Mutating a minibinder against cytidylate kinase

The target is cytidylate kinase: MAKKTITISGLPGSGTTTVAKILAEKLEMKYVNMGEIFREMAEEMKMKLESFEKYCEEHPEIDSEIDRRQEEIMKKGNVIVEGRLSGWIAHLKKLRAFKIWLDCDEKERTRRIVEREGGEIFERKAEMKEREESEERRYRKFYGINIHDKSIYDLVIDTTSIPPEKVVEQILEKIRERREMNPYFK

The starting design is a 64-residue minibinder: MLSEKEQEFFGEAFRYLVRRGLMTPKEAFDFIDRFAEEEHGENPELIQELKKVLARVFFEYMRR

Co-folded model of the target and the binder:
């Protein structure tokens, strides 16, 4: 009778937000976006996102509080949590969750971000790389994890050439297979 | 190390200041960082405990 928790993670431009929202609607689950919360915190601190990410490298108590709140949300269940670390938090804390990672080629991710936010490809690519490297440093420093290690995820989907609706269909099919193979999920 | 009551007391003080617009979350973190510098690295465990309380207040402020 445990409530279901699904986590959706991926690099910027992988389609995580679109997929998570569609999935939440179809499954009638709550949706929480940890990246949006982090961005709002940066705004409150009067920092650009990149500067706030570097600030958090020296202020681990901020990440710790975000993680604690994520854990509370996941334990409550009936929720889809979108977040770069959400799958790892569920894994490390041994929380019951279906953990999804969405892959996408760097070139396509850059194109999607430029289409969404504007700017030039070269500049956006450089910004994306710096942000990714900062996140990798924080995650290794504070959690001892390699964010590129996909072994903890229950499902990894390459979204480079797949529209969001098809990605959701694959997720739903995999969830159904898990319920049929393990009655406890029913 | 701060007791549970001491943590609650500092938390309530920071909540009051932030809710009244007397201090922003950024100003509160700047205050703790400056205080830590003026203490010349003394009591690092206490400073870390205060920062943890402040992070909690910050998150609560974002979720109000």
């Amino acid at each position: 009778m445990a409530k279901k928790t699904i986590t959706i993670s991926g690099l910027p431009g992988s389609g995580t937000t679109t997929v998570a929202k569609i999935l939440a609607e179809k499954l009638e689950m709550k949706y929480v976006n940890m990246g949006e919360i982090f961005r709002e915190m940066a705004e409150e601190m009067k920092m650009k996102l990149e500067s706030f990410e570097k600030y958090c490298e020296e202020h681990p108590e901020i990440d710790s509080e975000i993680d604690r709140r994520q854990e509370e949300i996941m334990k409550k269940g009936n929720v889809i949590v979108e977040g770069r670390l959400s799958g790892w938090i569920a894994h490390l804390k041994k929380l019951r969750a279906f953990k999804i990672w969405l892959d996408c080629d760097e070139k396509e991710r850059t194109r999607r971000i430029v289409e969404r936010e504007g700017g030039e490809i070269f500049e956006r690519k450089a910004e994306m790389k710096e942000r990714e490297e900062s996140e990798e440093r924080r995650y290794r420093k504070f959690y001892g994890i390699n964010i590129h290690d996909k072994s903890i995820y229950d499902l990894v989907i390459d979204t480079t050439s797949i529209p969001p609706e098809k990605v959701v269909e694959q997720i739903l099919e995999k969830i159904r297979e898990r319920r049929e193979m393990n009655p406890y999920f029913k | 190390m701060l007791s549970e009551k001491e943590q609650e007391f500092f938390g309530e003080a920071f909540r009051y200041l932030v809710r009244r617009g007397l201090m922003t979350p950024k100003e509160a973190f700047d205050f703790i960082d400056r205080f830590a510098e003026e203490e010349h690295g003394e009591n690092p465990e206490l400073i870390q405990e205060l920062k943890k309380v402040l992070a909690r207040v910050f998150f609560e402020y974002m979720r109000r």

All structures and binding effects described here are computed predictions, and none has been measured.

The first variant makes the binder mutations F29I, K51N and E60D, and it scores far below the starting design. Originally, the binder's F29, on helix 2, rests against target M45, H59, E61 and I62, while on helix 3 its K51 meets target E61 and its E60 forms a salt bridge with target R69. The variant cannot be placed reliably on the target, and the loss cannot be assigned to one mutation.

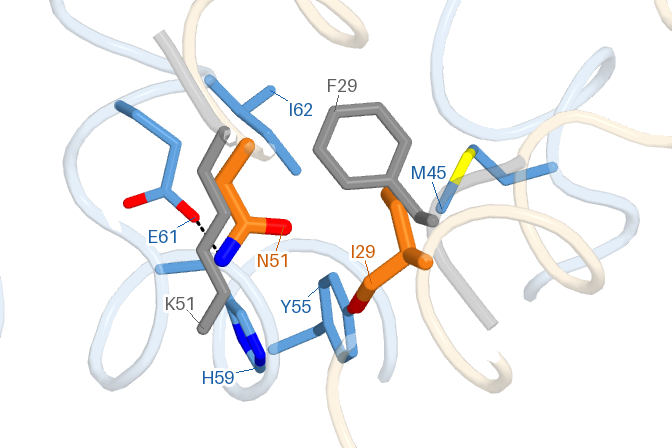
F29I and K51N are shown near target M45, H59, E61 and I62, with old side chains gray, new ones orange and target residues blue. The close-ups each come from a single predicted structure, whose polar contacts are dashed; the discussion ignores those that don't recur across predictions.

Combining K26L, F29R and R63L is predicted to weaken binding greatly. In the starting design, binder K26 and F29 both lie against target M45, and binder R63 grazes target I37. The new contacts are uncertain, but putting charged arginine beside methionine and isoleucine is one plausible cost.

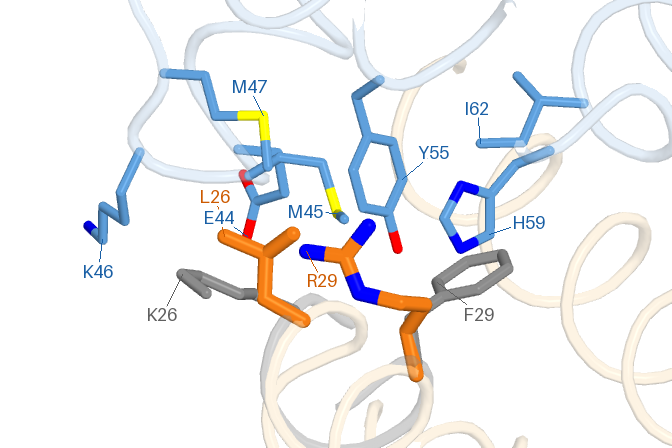
F29R and K26L are overlaid on the earlier design's pose, near target M45, M47 and I62.

With K51S alone, predicted affinity decreases sharply. The long lysine lies along target E61, and without it no dependable binding arrangement emerges. Serine probably offers too little reach, and it has no positive charge to complement the glutamate.

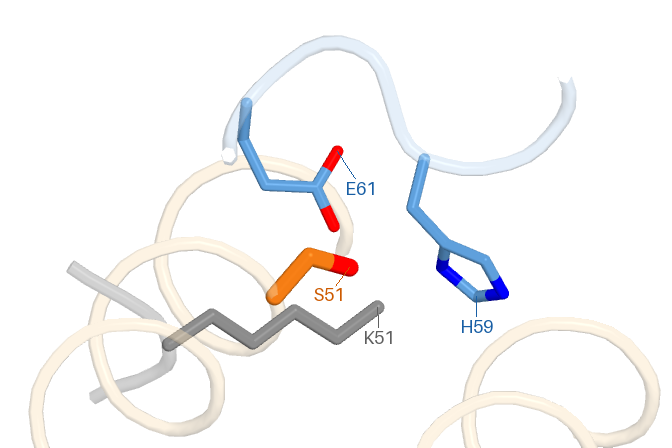
K51S is shown beside target H59 and E61.

The helix 3 mutation Q48R leaves predicted affinity about the same. Glutamine's hydrogen bond to target E61 gives way to a glancing contact, while binder K51 and K52 settle against target H59 and E61, respectively. These changes may offset each other, and the mutation is not kept.

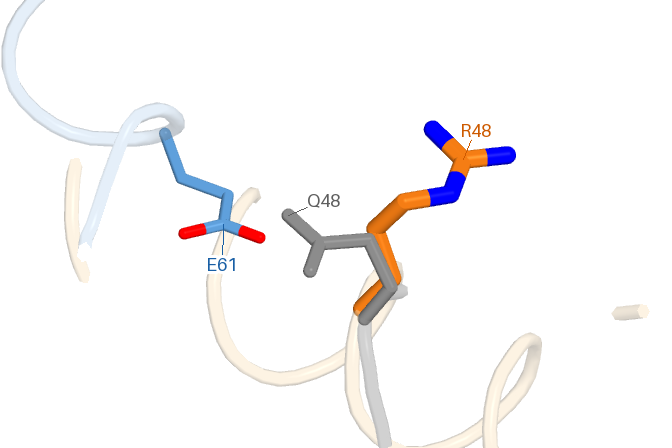
Q48R is shown beside target E61.

A variant carrying K52L, also on helix 3, is inferior to the starting design by the score. The lysine only brushes target E61, and the variant has no trustworthy placement, so contacts explain little. Losing a positive charge near that glutamate may matter.

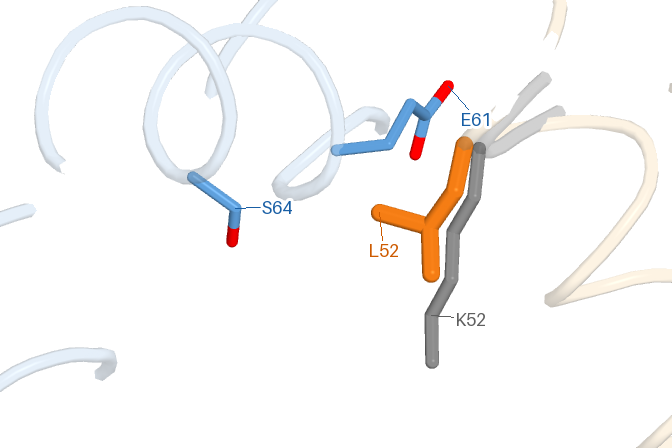
K52L appears with target E61 and S64.

Near the end of helix 3, M62V is predicted to strengthen binding greatly. Methionine touches target E40, M41 and E44, whereas valine keeps only E40 and M41. Added contact therefore does not explain the gain; perhaps the compact, less flexible valine fits against this target helix more easily. This variant becomes the best design so far.

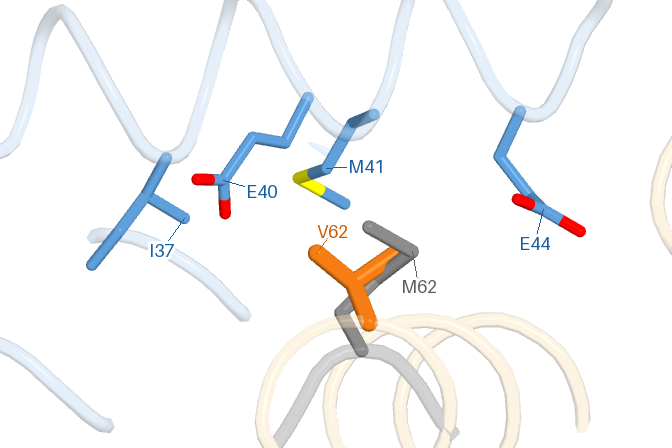
M62V is shown against target I37, E40, M41 and E44.

Adding F29M to that design makes predicted affinity much lower. Phenylalanine sits against target M45 and I62, but methionine only skims target M45, Y55 and E61. The binder shifts: its D33 loses a hydrogen bond to target H59, its F58 leaves target M41 and E44, and its F59 moves onto target E44 and M45. Hydrophobicity alone seems insufficient here, and the rigid ring may hold the helices in position.

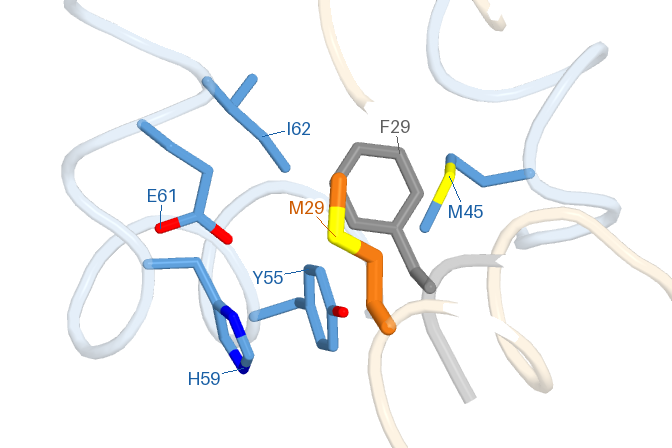
F29M appears among target M45, Y55, E61 and I62.

Together, V18I, F58L and V62I score far below the best design so far. Binder position 18, on helix 1, has no lasting target contact either way. On helix 3, L58 retains target M41 and M45 but loses E44, while the binder's I62 adds target I37 and E44. Either the missing ring or the extra bulk at 62 could be responsible.

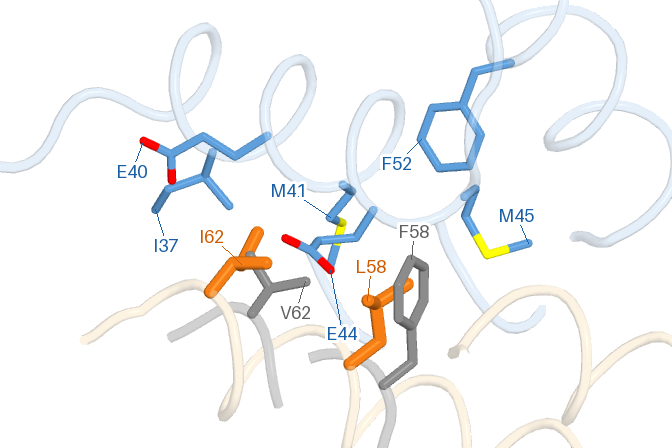
V62I and F58L are shown with target I37, E40, M41, E44 and M45.

Q48R, now made alongside V62, scores about level with the best design so far. Both glutamine and arginine merely graze target E61. Nearby contacts rearrange, with binder F29 trading target M45 for H59, to no apparent benefit. M62V remains the only mutation carried forward.

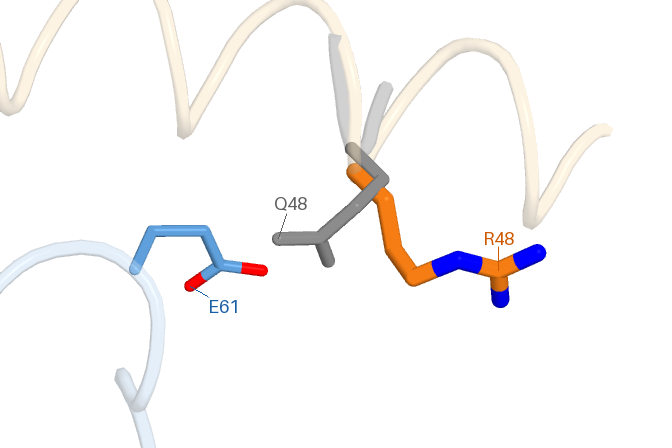
Q48R is drawn next to target E61.

With K5A, E39Q and F59Y, predicted affinity increases. Binder positions 5 and 39, on helices 1 and 2, make no persistent target contact. Y59 keeps phenylalanine's contacts with target I37, E65 and R69 but gives up M41 and I66. Its hydroxyl may suit the charged neighbors, although its contribution is not isolated. All three mutations enter the best design so far.

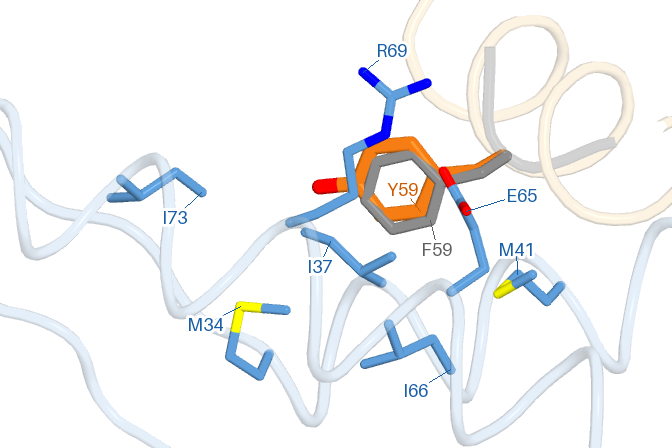
F59Y appears among target I37, M41, E65, I66 and R69.

The combination of A13L, R15E and E60D is far inferior by the score. Binder A13 and R15, on helix 1, do not steadily touch the target, while binder E60 pairs with target R69. No reliable complex is modelled afterward. The shorter acid might strain that salt bridge, or the helix 1 changes might disturb the binder's own fold.

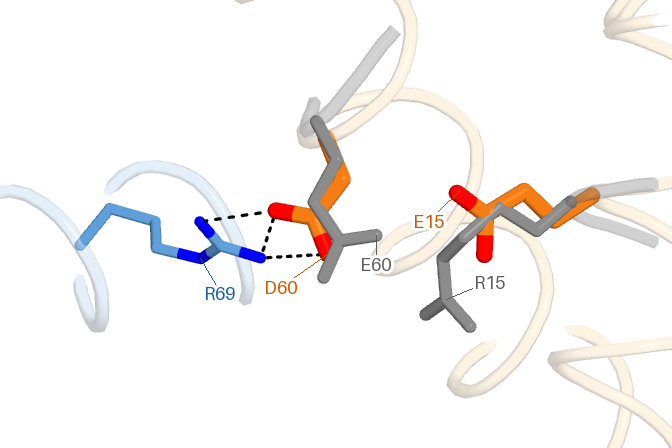
E60D and R15E are shown with target R69.

A variant with F29I, Q48M and A55V has much lower predicted affinity than the best design so far. I29 gives up target E61 and I62 for a faint touch on target Y55, and M48 cannot keep glutamine's hydrogen bond to target E61. Binder K26 and D33 also lose target M47 and H59, respectively. On helix 3, V55 adds target I62 and E65 to alanine's contact with E61, apparently without making up for these losses.

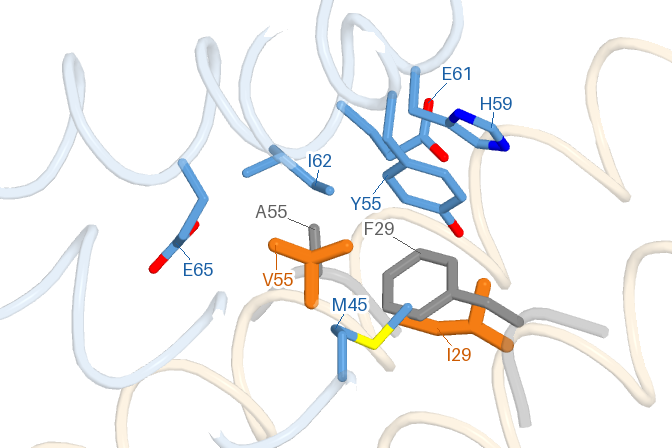
A55V and F29I appear near target Y55, E61, I62 and E65.

Introducing P25W, F29R and R56E is predicted to weaken binding severely. Beforehand, binder P25 on helix 2 brushes target M45, binder F29 meets target E61 and I62, and binder R56 on helix 3 lies against target E65, close to target R68. Glutamate at 56 could relieve repulsion from R68 but create it with E65. The variant's placement is uncertain, and losing the ring at 29 could be enough to explain the result.

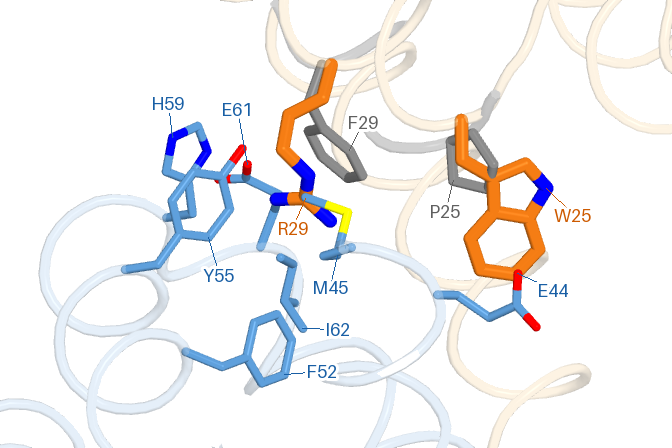
F29R and P25W are overlaid on the earlier design's pose, near target M45, E61 and I62.

Predicted affinity decreases steeply when K26E, A55V and Y59F are combined. In the best design so far, binder K26 leans on target M45 and M47, A55 on target E61, and Y59 on target I37, E65 and R69. The new contacts cannot be read with confidence. Since F59 was tolerated earlier, added negative charge near an acidic surface, or crowding at 55, seems a likelier cause of so large a drop.

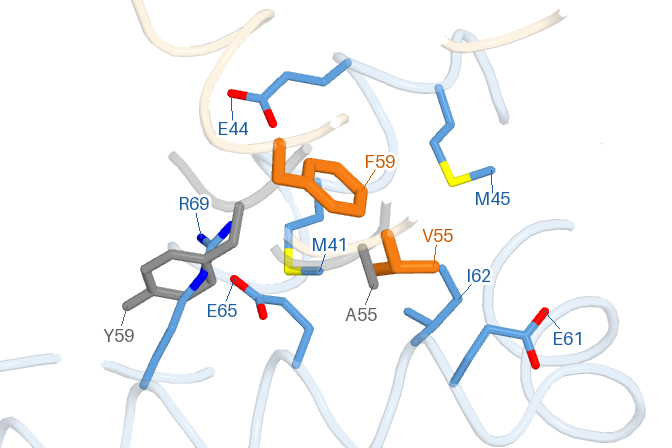
Y59F and A55V are shown with target E61, I62, E65 and R69.

The variant carrying A13L, I32L and E60D scores above the best design so far, and all three mutations are kept. Neither L13 nor L32, on helix 2, holds a target contact, and D60 preserves the salt bridge to target R69. Binder Y59 gains target M41, while binder R63 loses a salt bridge to target E40, so contacts do not clearly explain the gain. The earlier drop with A13L and E60D may therefore have come from R15E, unless I32L compensates for them here.

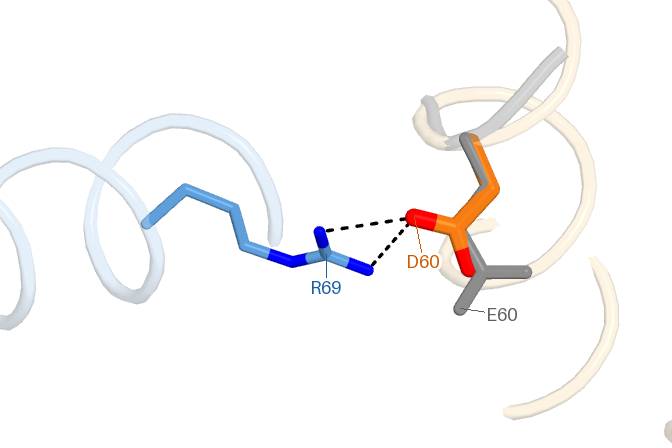
E60D is shown beside target R69.

That variant is the overall best, scoring far above the starting design with K5A, A13L, I32L, E39Q, F59Y, E60D and M62V, and its interface is modelled with confidence. Its sequence is: MLSEAEQEFFGELFRYLVRRGLMTPKEAFDFLDRFAEEQHGENPELIQELKKVLARVFYDYVRR

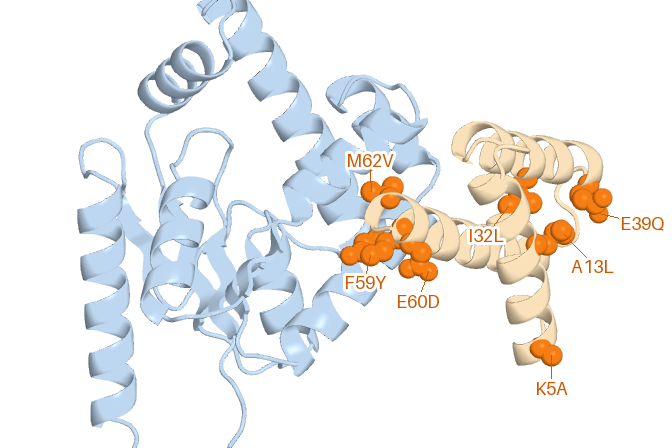
The final complex shows the target in pale blue and the binder in pale orange, with side chains that differ from the start as orange spheres.

The predictions favor a binder that covers the target's hydrophobic I37, M41, M45, I62 and I66 with aromatic rings: F29 on helix 2, and F58 and Y59 on helix 3. The evidence is firmest for F29, since the other two were changed only in combination. At binder position 62 they favor compact valine over methionine, the only gain traced to a single mutation.

Around that core, the predictions favor complementary polar groups: binder K51 and K52 near target E61, binder D33 hydrogen-bonded to target H59, and either acid at binder position 60 facing target R69. They disfavor replacing F29 with the nonaromatic side chains tried, or exchanging K51 for serine or K52 for leucine. More tentatively, they argue against acids at binder positions 15, 26 and 56, and against enlarging the binder's A55.